A proline in a loop of a bacterial YdhG-like domain-containing protein marks the site studied here, with tyrosines, a methionine and a lysine nearby. The binder is a 69-residue minibinder. No binding was measured: every structure and effect described is a computational prediction.

Target sequence: MSEQKTRPNTGDVAQFIAQIEDAAKRADSLALITMMETITGAPPVLWGTMIGFDRYHYRYASGHDGDAFLVGFAQRKTEFSIYLMGTYSPEETEQRDALLAKLGKHRMGKGCLYVKRLSDIDMSVLEQLARNSVATLRATYPET

Starting binder: QSYTKEEVFFYVRFLLQYLRQGRARKKVIKALRELVEEIKESGDEELYRAFKQKFPEVIRLLERAEREQ

Folding the sequences together gives this model.
């Protein structure tokens, strides 16, 4: 149920970003928006406090379903959560690990990674991870 | 280290999509087994209880895979 409550909304992304007090975190958020919008061809959309790009549809075995964004991020209290679910494909573990070894300072979650500041990482490596993730999700969830 | 409920559920749902498509069964089972072991080792009882409640089919899948060894 909590996943189904995180939905796209009509909130103003620009206003949301403007409310970020730390100028460095605000600039990092804008850089992520530019990168992810370029990768997906889709505009930024608020999903609660997450900023997501494009969408795909999923179904549970129970019959419940929902939408999720292809790629996105959230500026949290002490770090960014960067959502790259496609990089966690069971078929791409070696490729993912090779890129992560080059990324710079980060922490791994499941389907996401955590970065304090974009200056801690190689943005070209992050871009490649995000492109791979989007491509994998589009292939895994083809609209039919 | 403990994961959030949301990231675990989203990750499991993603892995299960592969099974729905008849893909990567061995690798999915391996990933799910590793996830369950990580949750158990973290000691986060609430997360493990929530996981079992949300995905009883994963528990059954892993039990069947164990018996087939």
């Amino acid at each position: 149920m909590s996943e189904q409550k995180t939905r796209p909304n009509t909130g103003d992304v620009a206003q949301f970003i403007a409310q970020i007090e730390d100028a460095a975190k605000r600039a990092d958020s804008l850089a992520l928006i530019t990168m992810m919008e370029t990768i997906t061809g889709a505009p930024p959309v608020l999903w609660g406090t997450m900023i997501g790009f494009d969408r795909y549809h999923y179904r549970y075995a129970s019959g419940h379903d929902g939408d999720a964004f292809l790629v996105g991020f959230a500026q949290r209290k002490t770090e960014f959560s960067i959502y790259l679910m496609g990089t966690y494909s069971p078929e791409e573990t070696e490729q993912r690990d090779a890129l992560l070894a080059k990324l710079g300072k980060h922490r791994m979650g499941k389907g996401c990674l955590y970065v304090k500041r974009l200056s801690d990482i190689d943005m070209s490596v992050l871009e490649q991870l995000a492109r791979n993730s989007v491509a994998t999700l589009r292939a895994t969830y083809p609209e039919t | 280290q403990s994961y959030t409920k949301e990231e675990v559920f989203f990750y499991v749902r993603f892995l299960l999509q592969y099974l729905r498509q008849g893909r990567a069964r061995k690798k999915v089972i391996k990933a799910l087994r590793e996830l369950v072991e990580e949750i158990k080792e973290s000691g986060d009882e609430e997360l493990y209880r929530a996981f079992k409640q949300k995905f009883p089919e994963v528990i059954r899948l892993l039990e069947r895979a164990e018996r087939e060894q």

The binder's first helix lies across the site, with F10, Y11 and F14 against target M85, while L15, Y18, K27 and V28 surround the proline, target P90. Each mutant is built on the best design so far, the incumbent, and compared with it.

## Mutant 1

F9Y, Y11Q and A24R leave the binder far weaker in prediction, with no reliable bound structure. In the incumbent, Y11 rests on target M85, Y88 and K110, while F9 touches target E3 and A24 touches target E91. Glutamine lacks the broad ring that spans Y11's partners, a plausible cause, though the mutations cannot be separated.

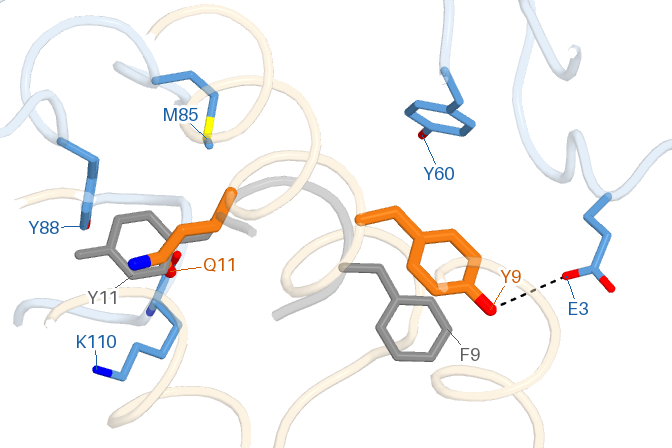
Y11Q and F9Y near target E3, M85, Y88 and K110, with old side chains gray, new ones orange and target residues blue. Only one of the repeated predictions is pictured each time, with dashes for its possible hydrogen bonds; a bond that most other predictions lack is treated as absent in the text.

## Mutant 2

For E7D, F14Y, Q21A and K54E, the computed verdict is a large loss. Binder E7 hydrogen-bonds to target Y114 and the K110 backbone; aspartate, one carbon shorter, only grazes them. A21 gives up the bond to the target T140 backbone, and E54 leaves target Y60. Y14 keeps most of the phenylalanine's packing, so the lost polar anchors look the likelier explanation.

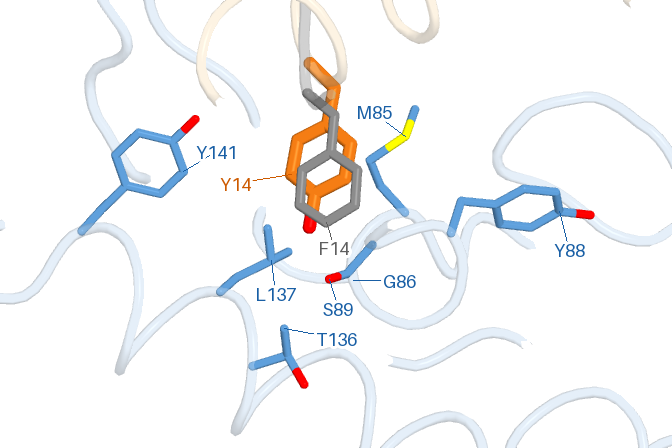
F14Y among target M85, Y88, S89 and L137.

## Mutant 3

Q1M, Y3F, R13N and V28L bring a steep fall in predicted affinity. The local changes are modest: M1 remains marginal, F3 keeps target K110 but loses G109, N13 hydrogen-bonds to target Y58 and Y60, and L28 still meets target P90. Elsewhere, binder F10 leaves target M85, L15 leaves P90, and E7 loses its bond to the K110 backbone. The contacts single out no one mutation.

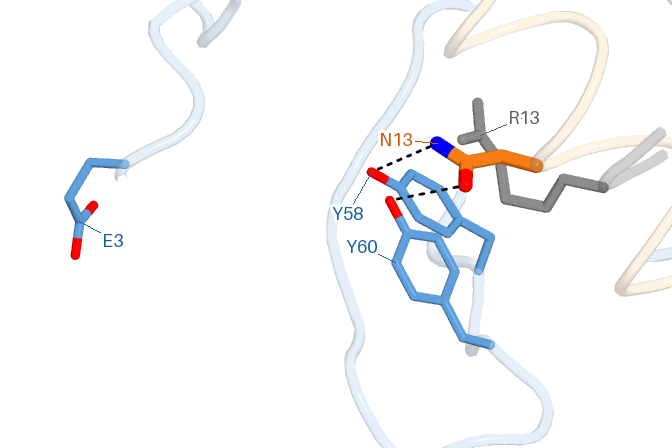
R13N beside target Y58 and Y60.

## Mutant 4

The variant with Y18L, R20K, Q21S and R23Y is expected to bind much more weakly than the incumbent, and finds no dependable placement. Binder Y18 packs along target S89, P90 and E91 and hydrogen-bonds to S89, which a leucine side chain cannot do. Tyrosine cannot replace R23's salt bridge to target E91, and serine has less reach than Q21. Several polar links are thus at risk together.

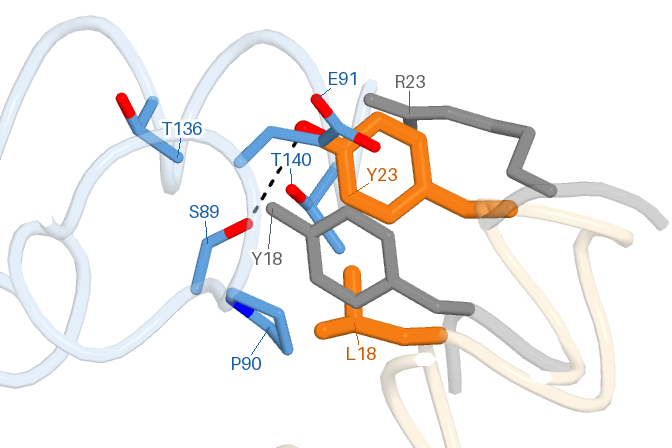
Y18L and R23Y near target S89, P90, E91 and T140.

## Mutant 5

F10V, Y11L, Q21N and A24T leave a much weaker predicted binder, whose position on the target is unresolved. Binder F10 ordinarily covers target Y56, A68 and M85, next to Y11. Valine and leucine are hydrophobic but smaller than the rings they replace, suggesting that this surface needs area as well as greasiness. The changes at 21 and 24 may also contribute.

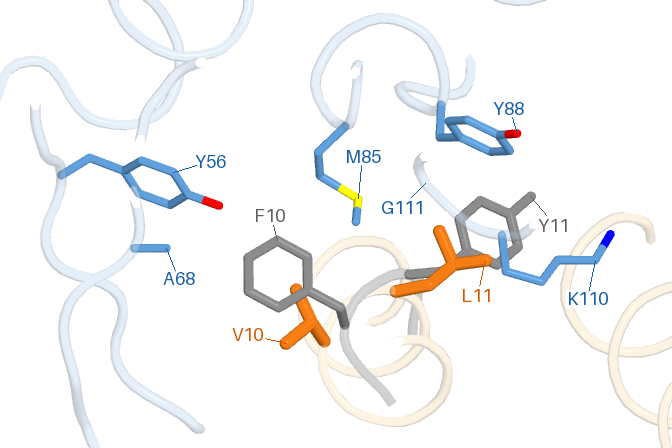
Y11L and F10V near target Y56, A68, M85, Y88 and K110.

## Mutant 6

With R13I, F14G, R23L and K27W, the modelled verdict is a heavy loss. Glycine removes the ring that sat among target M85, Y88, S89 and L137, and probably destabilizes the binder's helix too. L23 forfeits the salt bridge to target E91, and I13 retains only target Y58. The binder shifts, and W27's packing on target Y88 and P90 does not rescue it.

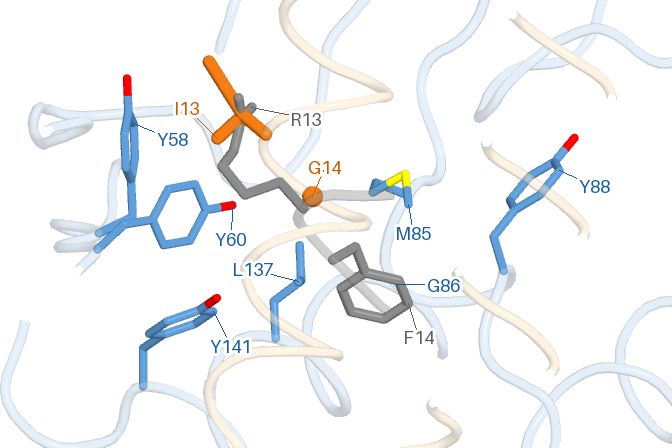
F14G and R13I with target Y58, Y60, M85, Y88 and L137.

## Mutant 7

L15I, Q17T, V28L and K54E lower predicted affinity. I15 no longer holds target P90, although L28 does, and the shorter T17 hydrogen-bonds to target Y141 but loses T140. E54 gains a bond to target Y60, while binder R13 loses its own and Y18 loses its bond to target S89. The new polar contacts apparently fail to repay those given up.

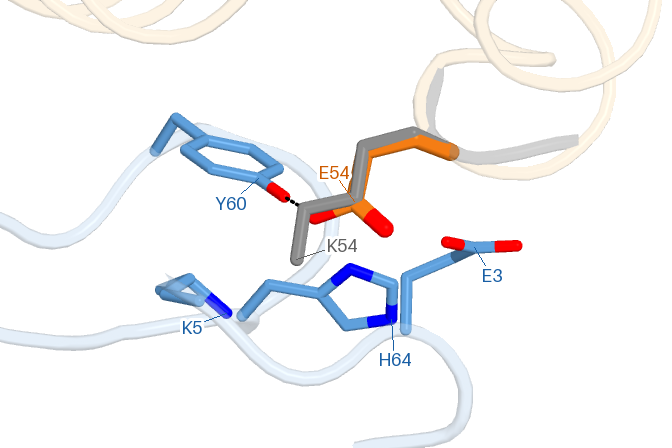
K54E near target E3, K5, Y60 and H64, with the old binder laid onto the new pose.

## Mutant 8

The Y11I, R23H, K27I and V28W variant is predicted to be far weaker than the incumbent, and no credible complex emerges. Position 11 again loses its ring, and mostly neutral histidine is a poor substitute for arginine opposite target E91. Binder K27 and V28 both border target P90, where tryptophan at 28 may be too bulky.

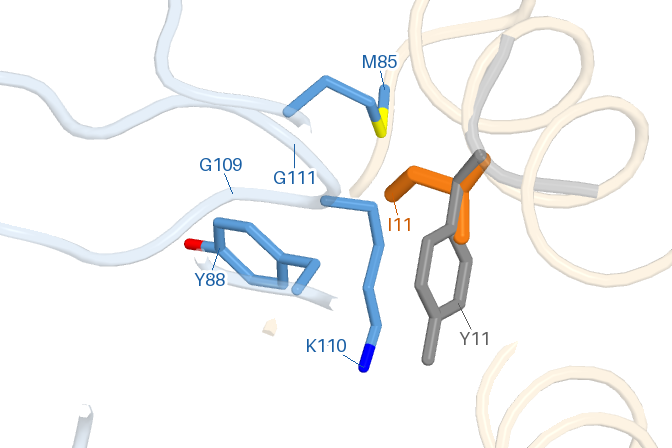
Y11I near target M85, Y88 and K110, with the variant laid onto the earlier design's pose.

## Mutant 9

R13M, Q21E and R23L leave the binder weaker by prediction. Methionine still lies on target Y58 and Y60 and adds H64. However, E21 loses the target T140 backbone, perhaps because glutamate cannot donate a hydrogen bond, and L23 scarcely reaches target E91. The binder moves, drawing F10 off target M85 and L15 off P90.

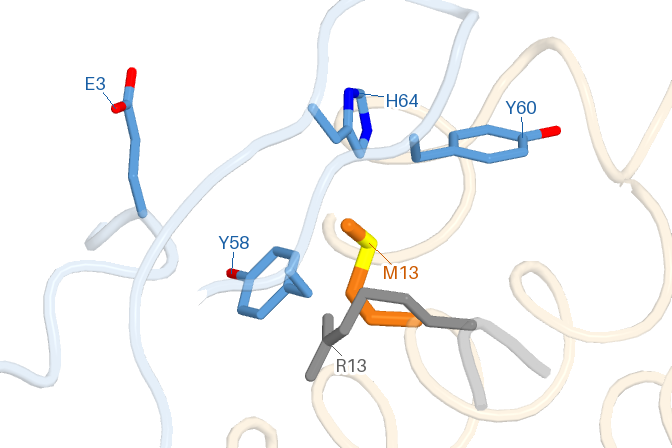
R13M beside target Y58, Y60 and H64.

## Mutant 10

For E7R, V28Y and K54R, the predicted verdict is a large loss, with no trustworthy binding mode. Arginine replaces a hydrogen-bond acceptor with a long, positive donor beside target K110 and Y114, a likely mismatch. Tyrosine at 28 may also crowd target P90. K54R, near target Y60, is chemically the mildest change.

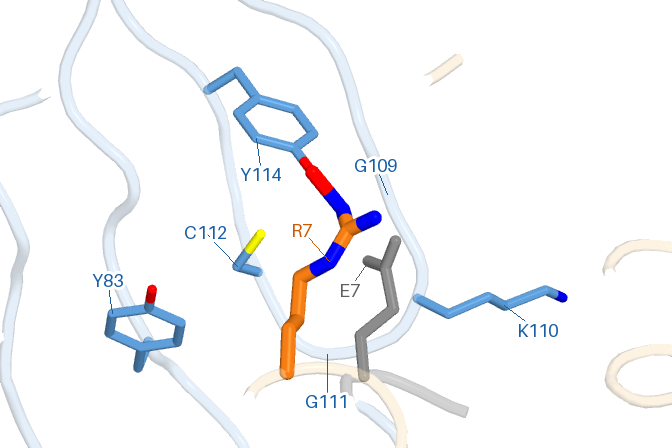
E7R near target K110, C112 and Y114.

## Mutant 11

Y3F, F14I, Y18P and R20K sharply reduce predicted affinity and leave the binder's placement uncertain. Positions 14 and 18, a helical turn apart, both lose rings that face the target loop around S89. Proline also lacks the backbone NH that a helix needs, so the binder's own structure may suffer. The other mutations are conservative.

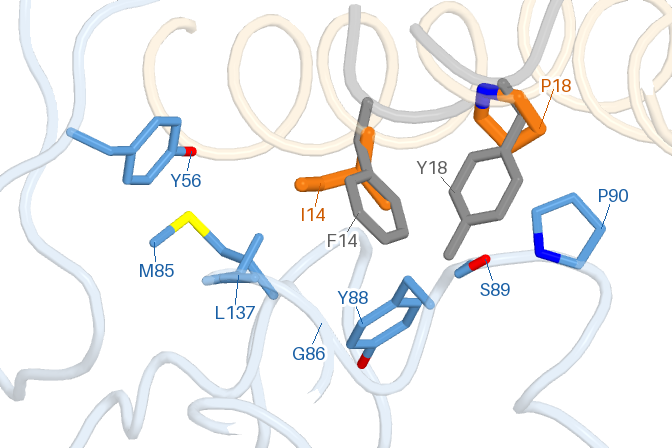
F14I and Y18P near target M85, Y88, S89, P90 and L137.

## Mutant 12

The E6D, R13I and F14Y variant is a stronger predicted binder than the incumbent, and replaces it. Binder E6 only brushed target S2, whereas D6 hydrogen-bonds to target T6. I13 offers a compact hydrophobic surface to target Y58 and Y60, and Y14 keeps a ring on target M85, S89 and L137. Binder F10 moves from target M85 toward Y58, and K54 gains a bond to target Y60.

F14Y and R13I appeared in mutants 2 and 6, so those losses may have come from their companions. Which mutation supplies the present gain is unresolved.

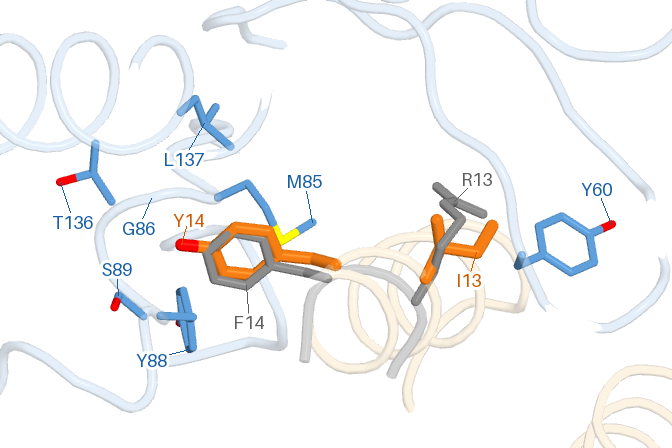
F14Y and R13I with target Y60, M85, S89 and L137.

## Mutant 13

Y11Q, R20Q and F55L, added to the new incumbent, leave it far weaker in prediction, without a convincing bound structure. R20Q removes a positive charge close to target R59, which might be expected to help, while F55L takes a ring from target Y60. Every mutant lacking Y11 has now failed to settle on the target, strong but indirect evidence for its packing on target M85, Y88 and K110.

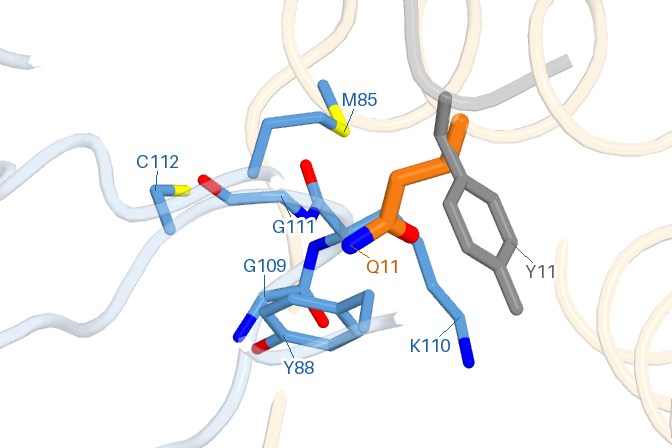
Y11Q near target M85, Y88 and K110, with the variant laid onto the earlier design's pose.

## Mutant 14

On E7Y, F10Y, R23N and F55L, the computed verdict is a loss. Y7 finds new packing on target M50, F69, Y83 and G111 and bonds to the G111 backbone, but abandons the bonds to K110 and Y114. Y10 keeps target Y58 and A68 and adds F69. The binder shifts, and N23 and L55 lose target E91 and Y60, respectively. Extra aromatic packing seems not to compensate for contacts lost across the site.

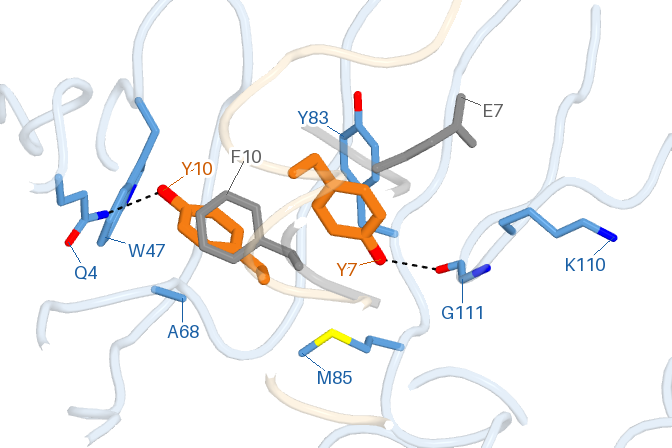
E7Y and F10Y with target A68, Y83, M85, K110 and G111.

## Mutant 15

E7Q, F55M and E57D leave predicted affinity about level, and the incumbent stays. Glutamine has glutamate's length and keeps the bond to target Y114, though not the one to the K110 backbone. M55 still packs on target Y60, and D57 hydrogen-bonds to it. Reach may therefore matter more than charge at position 7, unless gains around Y60 mask a cost.

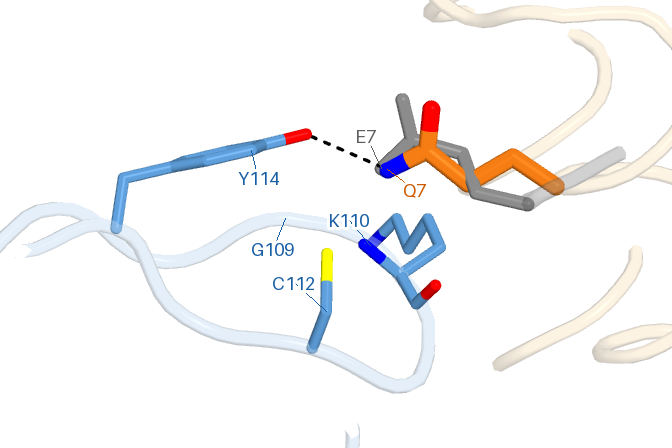
E7Q beside target K110, C112 and Y114.

## Mutant 16

The L19V, A31M, Q53E and E57I variant is predicted to bind more strongly than the incumbent, and takes its place. Alanine at 31, in the binder's second helix, had no lasting target contact; the longer, flexible methionine reaches target P90. V19 and E53 stay off the interface, and I57 only skims target Y60. Binder L16 now packs on Y60, and R20 bonds to the target R59 backbone. Fuller enclosure of the proline is an attractive explanation, but A31M is not tested alone.

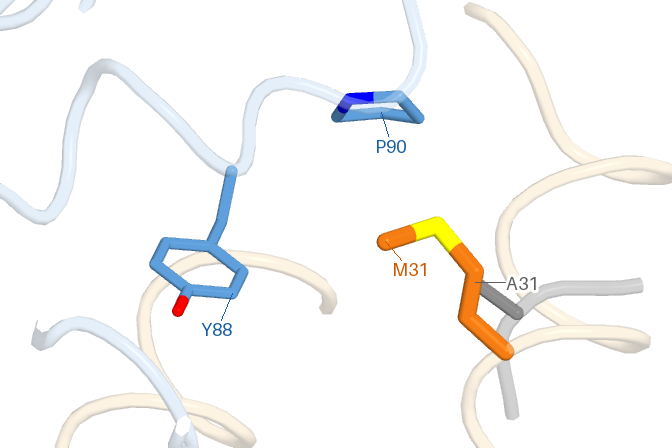
A31M beside target Y88 and P90.

## What the target asks of a binder

The best design is mutant 16, which carries E6D, R13I, F14Y, L19V, A31M, Q53E and E57I. It is predicted to bind far better than the starting design, and its interface is modelled with confidence.

Final binder: QSYTKDEVFFYVIYLLQYVRQGRARKKVIKMLRELVEEIKESGDEELYRAFKEKFPIVIRLLERAEREQ

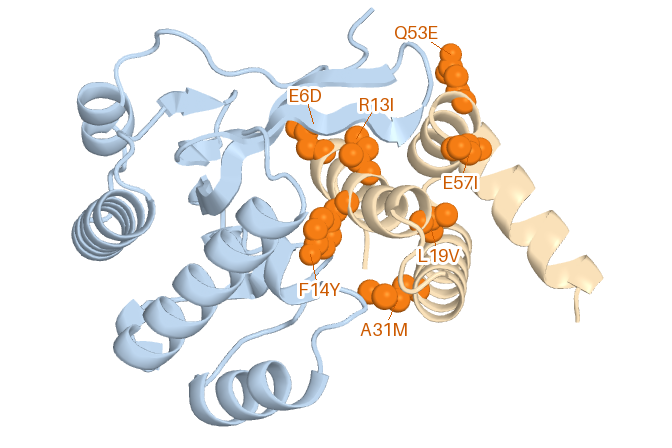
The final complex, with the target pale blue, the binder pale orange and side chains that differ from the start as orange spheres.

Because mutations always came in groups, preferences at single positions are inferences. The predictions favor an aromatic face on the binder's first helix: F10 over target Y58 and A68, Y11 across M85, Y88 and K110, tyrosine or phenylalanine at 14 against M85 and L137, and Y18 along S89 to E91. They also favor moderate-sized hydrophobic side chains, V28 and M31, around target P90, and packing from I13, L16 and F55 on target Y60.

Around this core, the favored polar contacts are binder D6 with target T6, glutamate or glutamine at 7 with target Y114, Q17 and Q21 with the target T140 backbone, and R23 with target E91. The predictions argue against replacing the central rings with smaller side chains, putting glycine or proline in the first helix, placing large aromatics at 28, shortening or reversing the charge of E7, and giving up the polar anchors at 21 and 23.